A tyrosine on a β-strand sits amid the site considered here, on a DUF35 domain-containing protein from Alphaproteobacteria. The binder is a 94-residue minibinder.

Target sequence: MAESSAAMREFAGRIRRGGFDLQRCAECGALLWPPRDACASCWSERLLWAPVSAAGTAIAATALHAPLDAFFRAHAPWRIGSVRLDEGPVVYAHFSRDVVEGGAVRMEARIDFAGRAVLIALAPDGGRLEDDGDLADLISQGGGNNERS

Starting binder: RRLRDGDSERFTVALETNGRFFDAEIEYSPDGSDHVKITIELDDGTVYEFDVPYEEVEQFPPDYDDDDDFSEEELEDAVEFVGAILIKEVLRNQ

Predicted structure:
Amino acid sequence: MAESSAAMREFAGRIRRGGFDLQRCAECGALLWPPRDACASCWSERLLWAPVSAAGTAIAATALHAPLDAFFRAHAPWRIGSVRLDEGPVVYAHFSRDVVEGGAVRMEARIDFAGRAVLIALAPDGGRLEDDGDLADLISQGGGNNERS
Amino acid sequence: RRLRDGDSERFTVALETNGRFFDAEIEYSPDGSDHVKITIELDDGTVYEFDVPYEEVEQFPPDYDDDDDFSEEELEDAVEFVGAILIKEVLRNQ
Repeated sequence: MAESSAAMREFAGRIRRGGFDLQRCAECGALLWPPRDACASCWSERLLWAPVSAAGTAIAATALHAPLDAFFRAHAPWRIGSVRLDEGPVVYAHFSRDVVEGGAVRMEARIDFAGRAVLIALAPDGGRLEDDGDLADLISQGGGNNERS
Repeated sequence: RRLRDGDSERFTVALETNGRFFDAEIEYSPDGSDHVKITIELDDGTVYEFDVPYEEVEQFPPDYDDDDDFSEEELEDAVEFVGAILIKEVLRNQ
């Protein structure tokens, strides 16, 4: 497993424990995305995982009408975009249908059906993630072999 | 395994913004061991270039095989998502 995968694996592990944590550089204080082994600003390797506010603003919102991947094509149009987190970083995310470009969002980090860590943006006073059928399908199998029956 | 040295791939993305559909051309190629260079050409010939970490690209399509490598097909799918967002960001600023 490559070194970059170790940081992403740690991010995924924190998601499974219910966290929304990002890396913050202990030297310069930068909040970092995506997960990495060294600070992009000052090259320090002293990166600390810390909980961050899930609040942000949708910057760019778009939809893929003919995605190449079969799962997303079956759920097209598939909404995605960029979010500026209140604490600074810009991240990419899957968007619920209630998210409006320029509007406030609430972020969730989840494990998708293939076991990968994904970021999801929701309207802050909108429905739950599970109320969006496309997003529910995205995460429906990512939990592994739990008590679900 | 990621793209080989010297390789590049190109495809068209169909997007909707502000109620209008348009196409853009995306070309991508390796940029060192850790990044993908993504080049986007809009309908009017304007070209943008981005240097994107593989970790950021890897987040979008599901990884059905947890063996640390993207296939060329999986990478193309991931670049489609990231490219669409990048295109929308440049168009939003116009």

That tyrosine is the target's Tyr92, and both binder helices rest against it. The structures and the binding outcomes that follow are all computed predictions, not measurements.

The first mutant, D68S, changes a binder loop aspartate that only grazes the target's Ala2. Its predicted affinity comes out even with that of the starting design, which remains the running best. The serine lies against the target's Glu3, a contact near the chain's end that seems to add little.

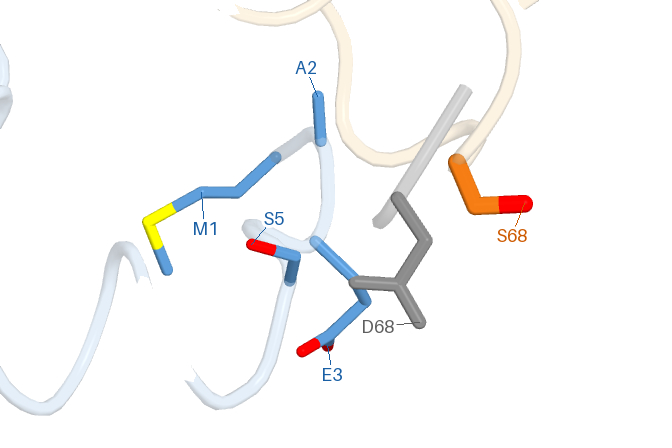
D68S near the target's Met1, Ala2, Glu3 and Ser5, with the old side chain gray, the new one orange and target residues blue. The close-ups each come from a single predicted structure, whose polar contacts are dashed; the text counts only contacts that most of the models share.

E76V/I85Y alters the binder's second helix, where Glu76 leans on the target's Leu68 and Ile85 on its Ile80, Gly81, Ser82 and Tyr92. Carrying both, the binder is predicted to bind far worse than the running best. No reliable pose emerges. Tyrosine may be too bulky to fit against the target's strands, though the valine could also contribute.

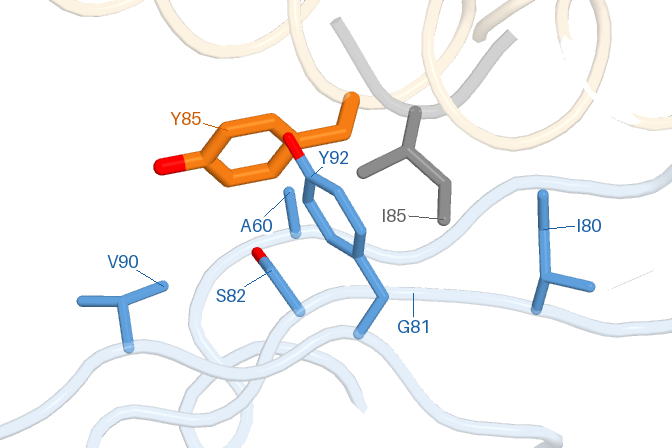
I85Y with the target's Ile80, Gly81, Ser82 and Tyr92.

In F60L/F81N/L86V, the binder's loop residue Phe60 starts against the target's Tyr92, Ala93 and His94. On the second helix, Phe81 meets the target's Leu64, Phe72, Trp78 and Ile80, while Leu86 brushes Tyr92. Predicted binding is far worse than that of the running best, and the model cannot place the binder with confidence. Polar asparagine in a hydrophobic patch is a plausible cause, but all three side chains shrink together.

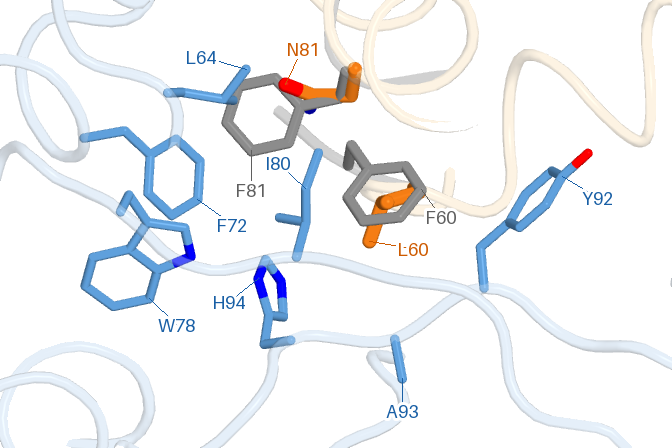
F60L and F81N among the target's Leu64, Phe72, Trp78, Ile80, Tyr92 and His94.

Q59M/D77S replaces a first-helix glutamine resting on the target's Trp33 and a second-helix aspartate touching its Leu68 and Asp69. The computed affinity comes out ahead, making this the running best. Met59 keeps Trp33 and reaches the target's Met8, Ala117, Val118 and Leu119, while Ser77 makes only light contact. Added hydrophobic burial and relief of the repulsion between aspartates could each explain the gain.

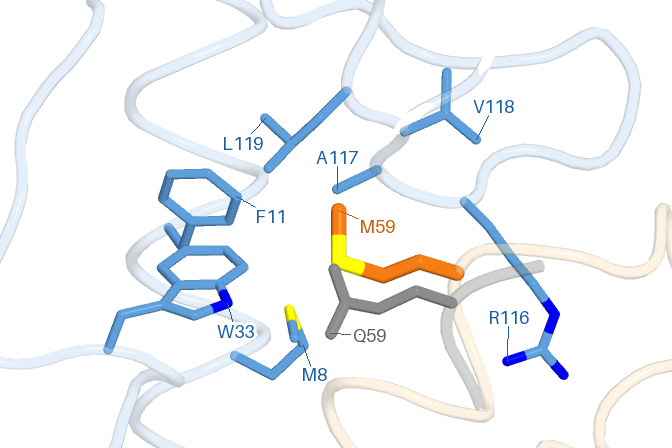
Q59M with the target's Met8, Phe11, Trp33, Ala117, Val118 and Leu119.

Y54F removes a hydroxyl from a first-helix residue with no steady target contact. Carrying it, the binder is predicted to bind better, and the substitution is kept. Phe54 touches the target's Met1, and the binder's Glu16 gains packing on Leu64 and hydrogen bonds to the backbone of His65 and Ala66, while a few contacts elsewhere lapse. The benefit may therefore come from a small reseating of the binder.

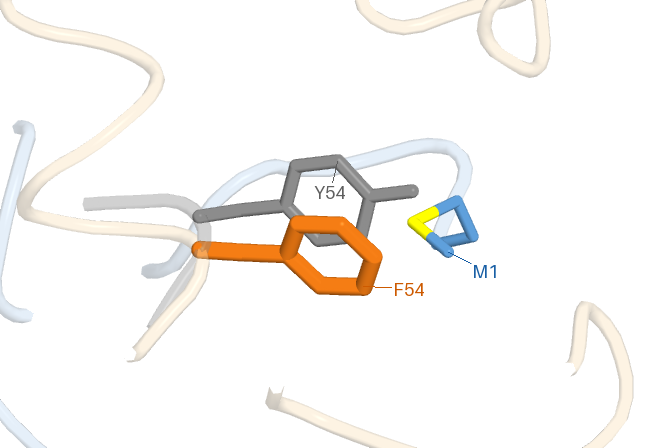
Y54F beside the target's Met1.

N18D changes a binder loop asparagine that hydrogen-bonds to the target's His65 and pairs backbone to backbone with Ala63. Modelled binding is on par with that of the running best, which stands. Asp18 keeps the pairing and trades His65 for bonds to Thr62 and Ala63, apparently an even exchange. The binder's Phe54 also leaves Met1, suggesting that this contact matters little.

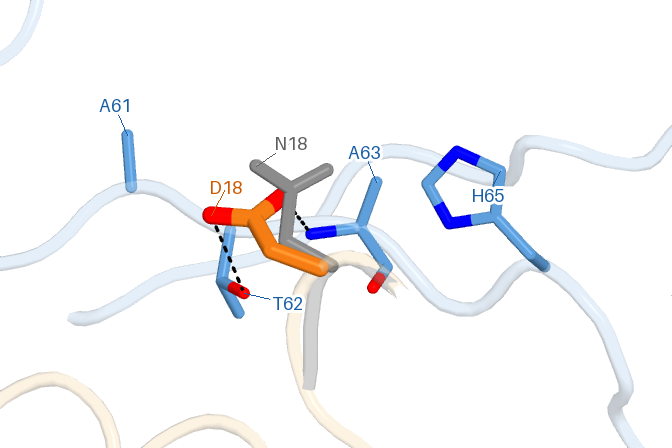
N18D with the target's Ala61, Thr62, Ala63 and His65.

E80Q neutralizes a second-helix glutamate that lies on the target's Pro67 and Leu68 and bonds to the Leu68 backbone. The predicted affinity comes out even, so it is not adopted here. Glutamine, whose amide can donate hydrogen bonds, adds one to the target's Ala66 backbone and touches Leu64. The binder's Glu58 meanwhile loses Ser4 and Met8, perhaps offsetting this.

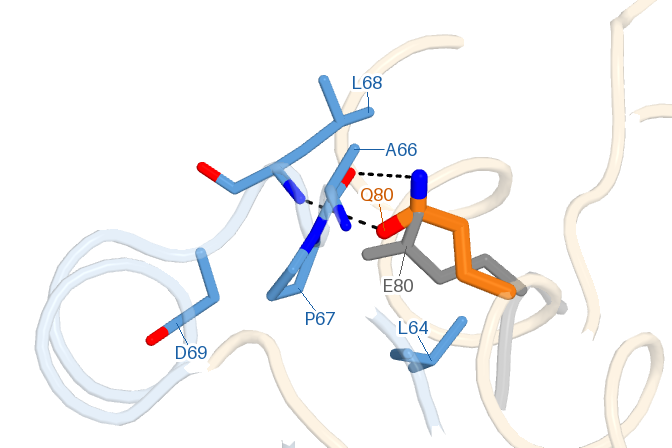
E80Q against the target's Leu64, Ala66, Pro67, Leu68 and Asp69.

F70L shrinks a binder loop residue that by now has no stable target partner. The mutant is expected to bind like the running best and is set aside. Leucine finds no partner either, which probably explains the indifference.

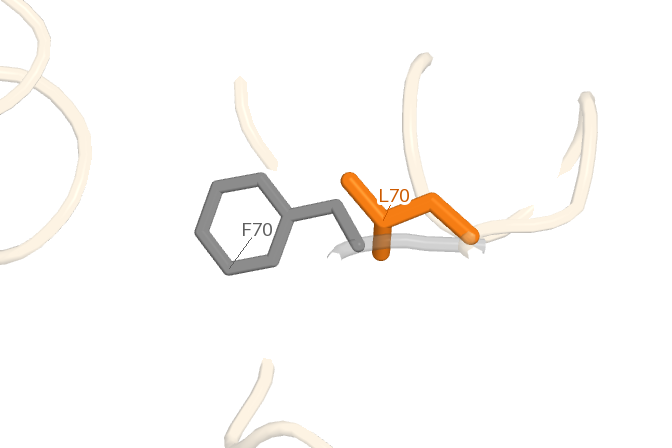
F70L, with no target residue near enough to draw.

E56V/P62I/E80Q involves the binder's first-helix Glu56, which bonds to the target's Trp33 and rests on Pro34 and Tyr92, and loop Pro62, whose backbone bonds to the target's Arg116. Glu80 sits on Pro67 and Leu68 as before. Predicted binding is better, and all three substitutions enter the running best. Val56 packs against Trp33, Pro34 and Tyr92, Ile62 only skims Arg116, and Gln80 repeats its extra contacts. The binder's Met59 also shifts from Val118 to Phe11. Since E80Q alone made no difference, nonpolar valine among those rings is an attractive explanation, though nothing isolates it.

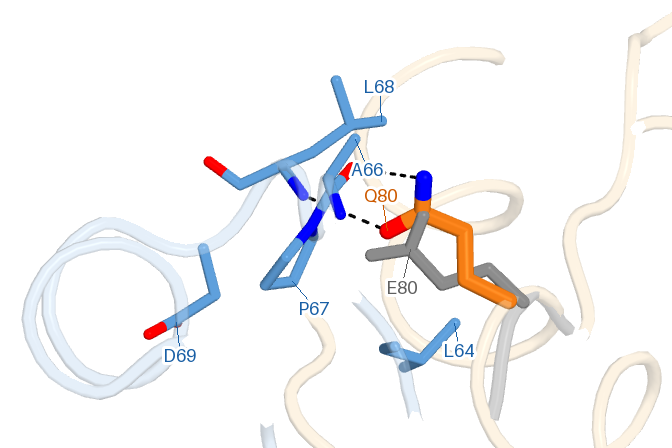
E80Q beside the target's Leu64, Ala66, Pro67, Leu68 and Asp69.

T17V/D69V replaces the binder's first-strand Thr17, hydrogen-bonded to the target's Thr62, and a loop aspartate with no lasting target contact. The computed affinity comes out behind the running best. Val69 finds no partner, Val17 lacks the hydroxyl for that bond, and neighboring Glu16 loses its backbone bonds to the target. A loosened polar network may be responsible.

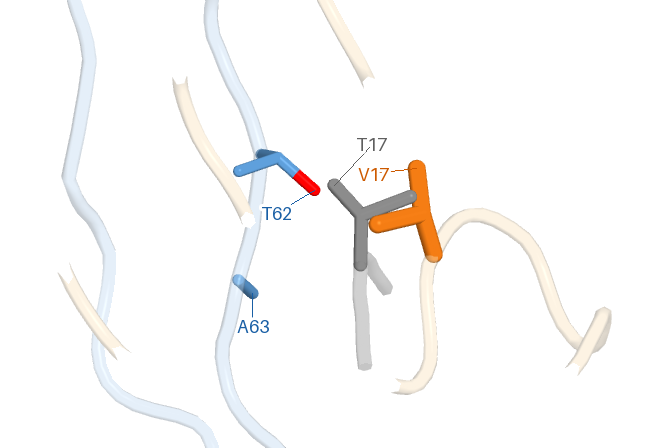
T17V with the target's Thr62 and Ala63.

F81L/E89L changes the binder's second helix, where Phe81 contacts the target's Leu64, Phe72 and Ile80, and Glu89 hydrogen-bonds to its Ser82. Carrying these, the binder is predicted to bind far worse. Leu81 keeps the same neighbors but probably fills the space less well, while Leu89 touches Ile59, Ala60 and Ser82 without the hydrogen bond. The binder's Glu16 again loses its bonds to His65 and Ala66. Either substitution could account for the drop.

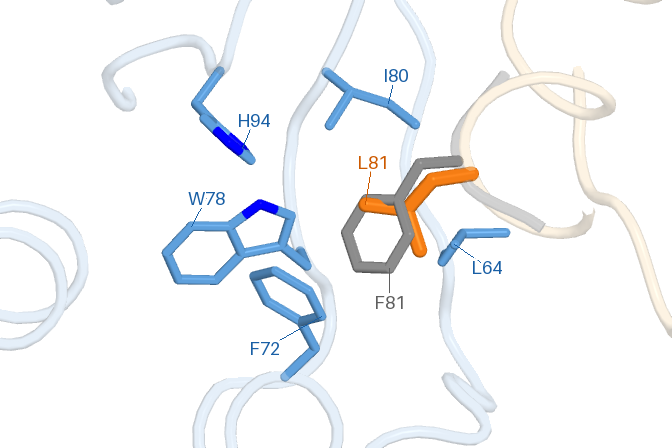
F81L among the target's Leu64, Phe72, Trp78, Ile80 and His94.

E16K reverses the charge of the binder's first-strand glutamate, which packs on the target's Leu64 and His65 and bonds to the backbone of His65 and Ala66. Modelled binding is worse than that of the running best. Lys16 scarcely reaches His65, and the binder's Asn18 loses its bonds to Thr62, Ala63 and His65. A carboxylate can accept hydrogen bonds from backbone amides where lysine cannot, which likely matters here.

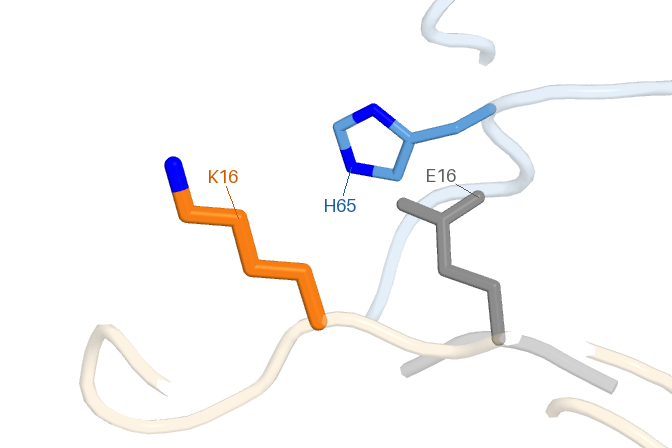
E16K near the target's His65, with the old binder laid onto the new pose.

E9R/G32D/D69V changes a strand position and two loop positions of the binder, none in steady contact with the target. The predicted affinity comes out behind. The new side chains make no steady contacts either, and although the binder's Asn18 loses its bond to His65, the contacts do not really explain the result.

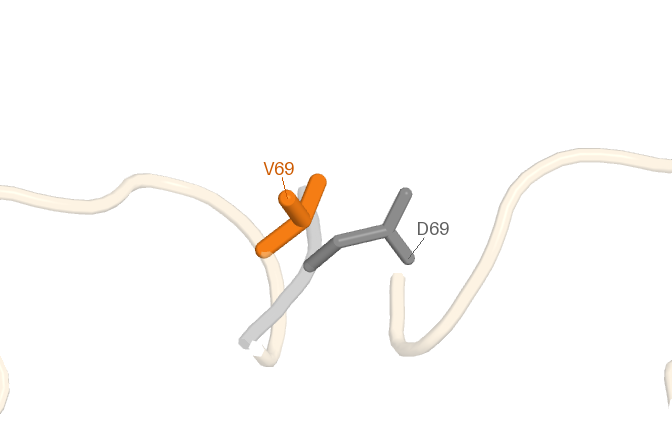
D69V, with the old binder laid onto the new pose and no target residue near enough to draw.

E16Y/T17V/F70L replaces the binder's Glu16 and Thr17, bonded along the target's Thr62 to Ala66 stretch, together with the unengaged Phe70. The mutant is expected to bind worse than the running best. Tyr16 and Leu70 have no stable partners, Val17 only grazes Thr62, and the binder's Asn18 loses its hydrogen bonds. Disruption of this polar edge again seems the likely cause.

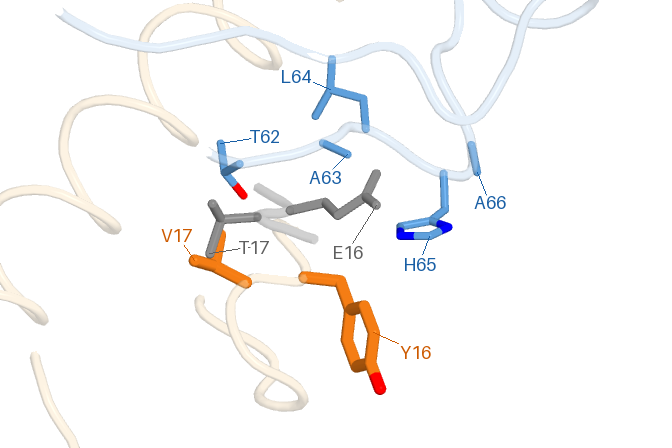
E16Y and T17V along the target's Thr62, Ala63, Leu64, His65 and Ala66.

F70L now returns alone, at a binder position still lacking a steady target contact. Predicted binding is on par with that of the running best, and it is not kept. Leu70 remains unengaged, which points to positions 16 and 17 as the source of the previous loss.

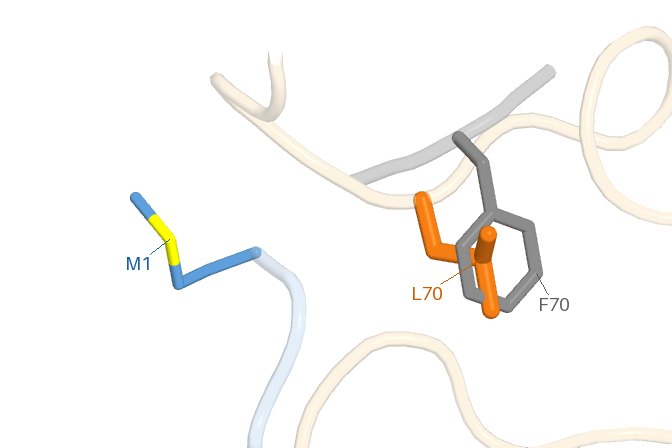
F70L with the target's Met1.

The best design overall carries Y54F/E56V/Q59M/P62I/D77S/E80Q. Its interface is modelled with confidence, and it is predicted to bind far better than the starting design.

Final binder: RRLRDGDSERFTVALETNGRFFDAEIEYSPDGSDHVKITIELDDGTVYEFDVPFEVVEMFPIDYDDDDDFSEEELESAVQFVGAILIKEVLRNQ

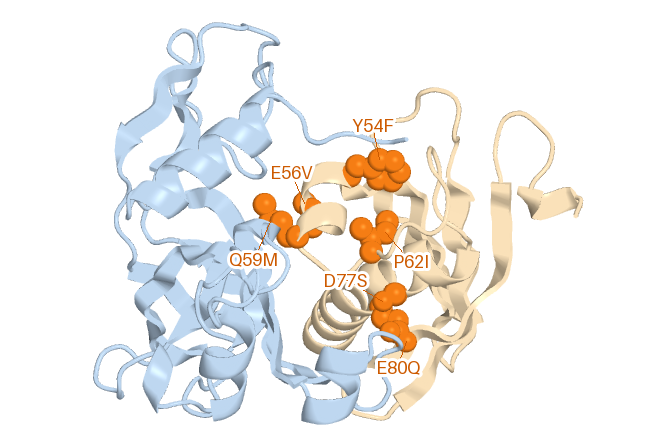
The final complex, with the target pale blue, the binder pale orange and side chains that differ from the start as orange spheres.

For this target, the predictions favor a hydrophobic center. The binder's Phe81 covers the target's Leu64, Phe72 and Ile80, with Ile85 and Phe60 against Tyr92, while Val56 and Met59 meet the surface around Trp33. Phenylalanine is favored at binder position 54, and a small neutral residue at 77 appears to suit the neighborhood of the target's Asp69. Position 80 accepts glutamate or glutamine.

At the edges, the predictions favor hydrogen-bonding side chains: the binder's Glu16, Thr17 and Asn18 along the target's Thr62 to Ala66, and Glu89 at Ser82. The binder's Lys88 and Arg92 form salt bridges with the target's Glu101, though neither was varied. Lysine at binder position 16 is disfavored. On evidence from combined substitutions only, it also seems best to avoid shrinking Phe81, enlarging Ile85, or making Thr17 or Glu89 nonpolar.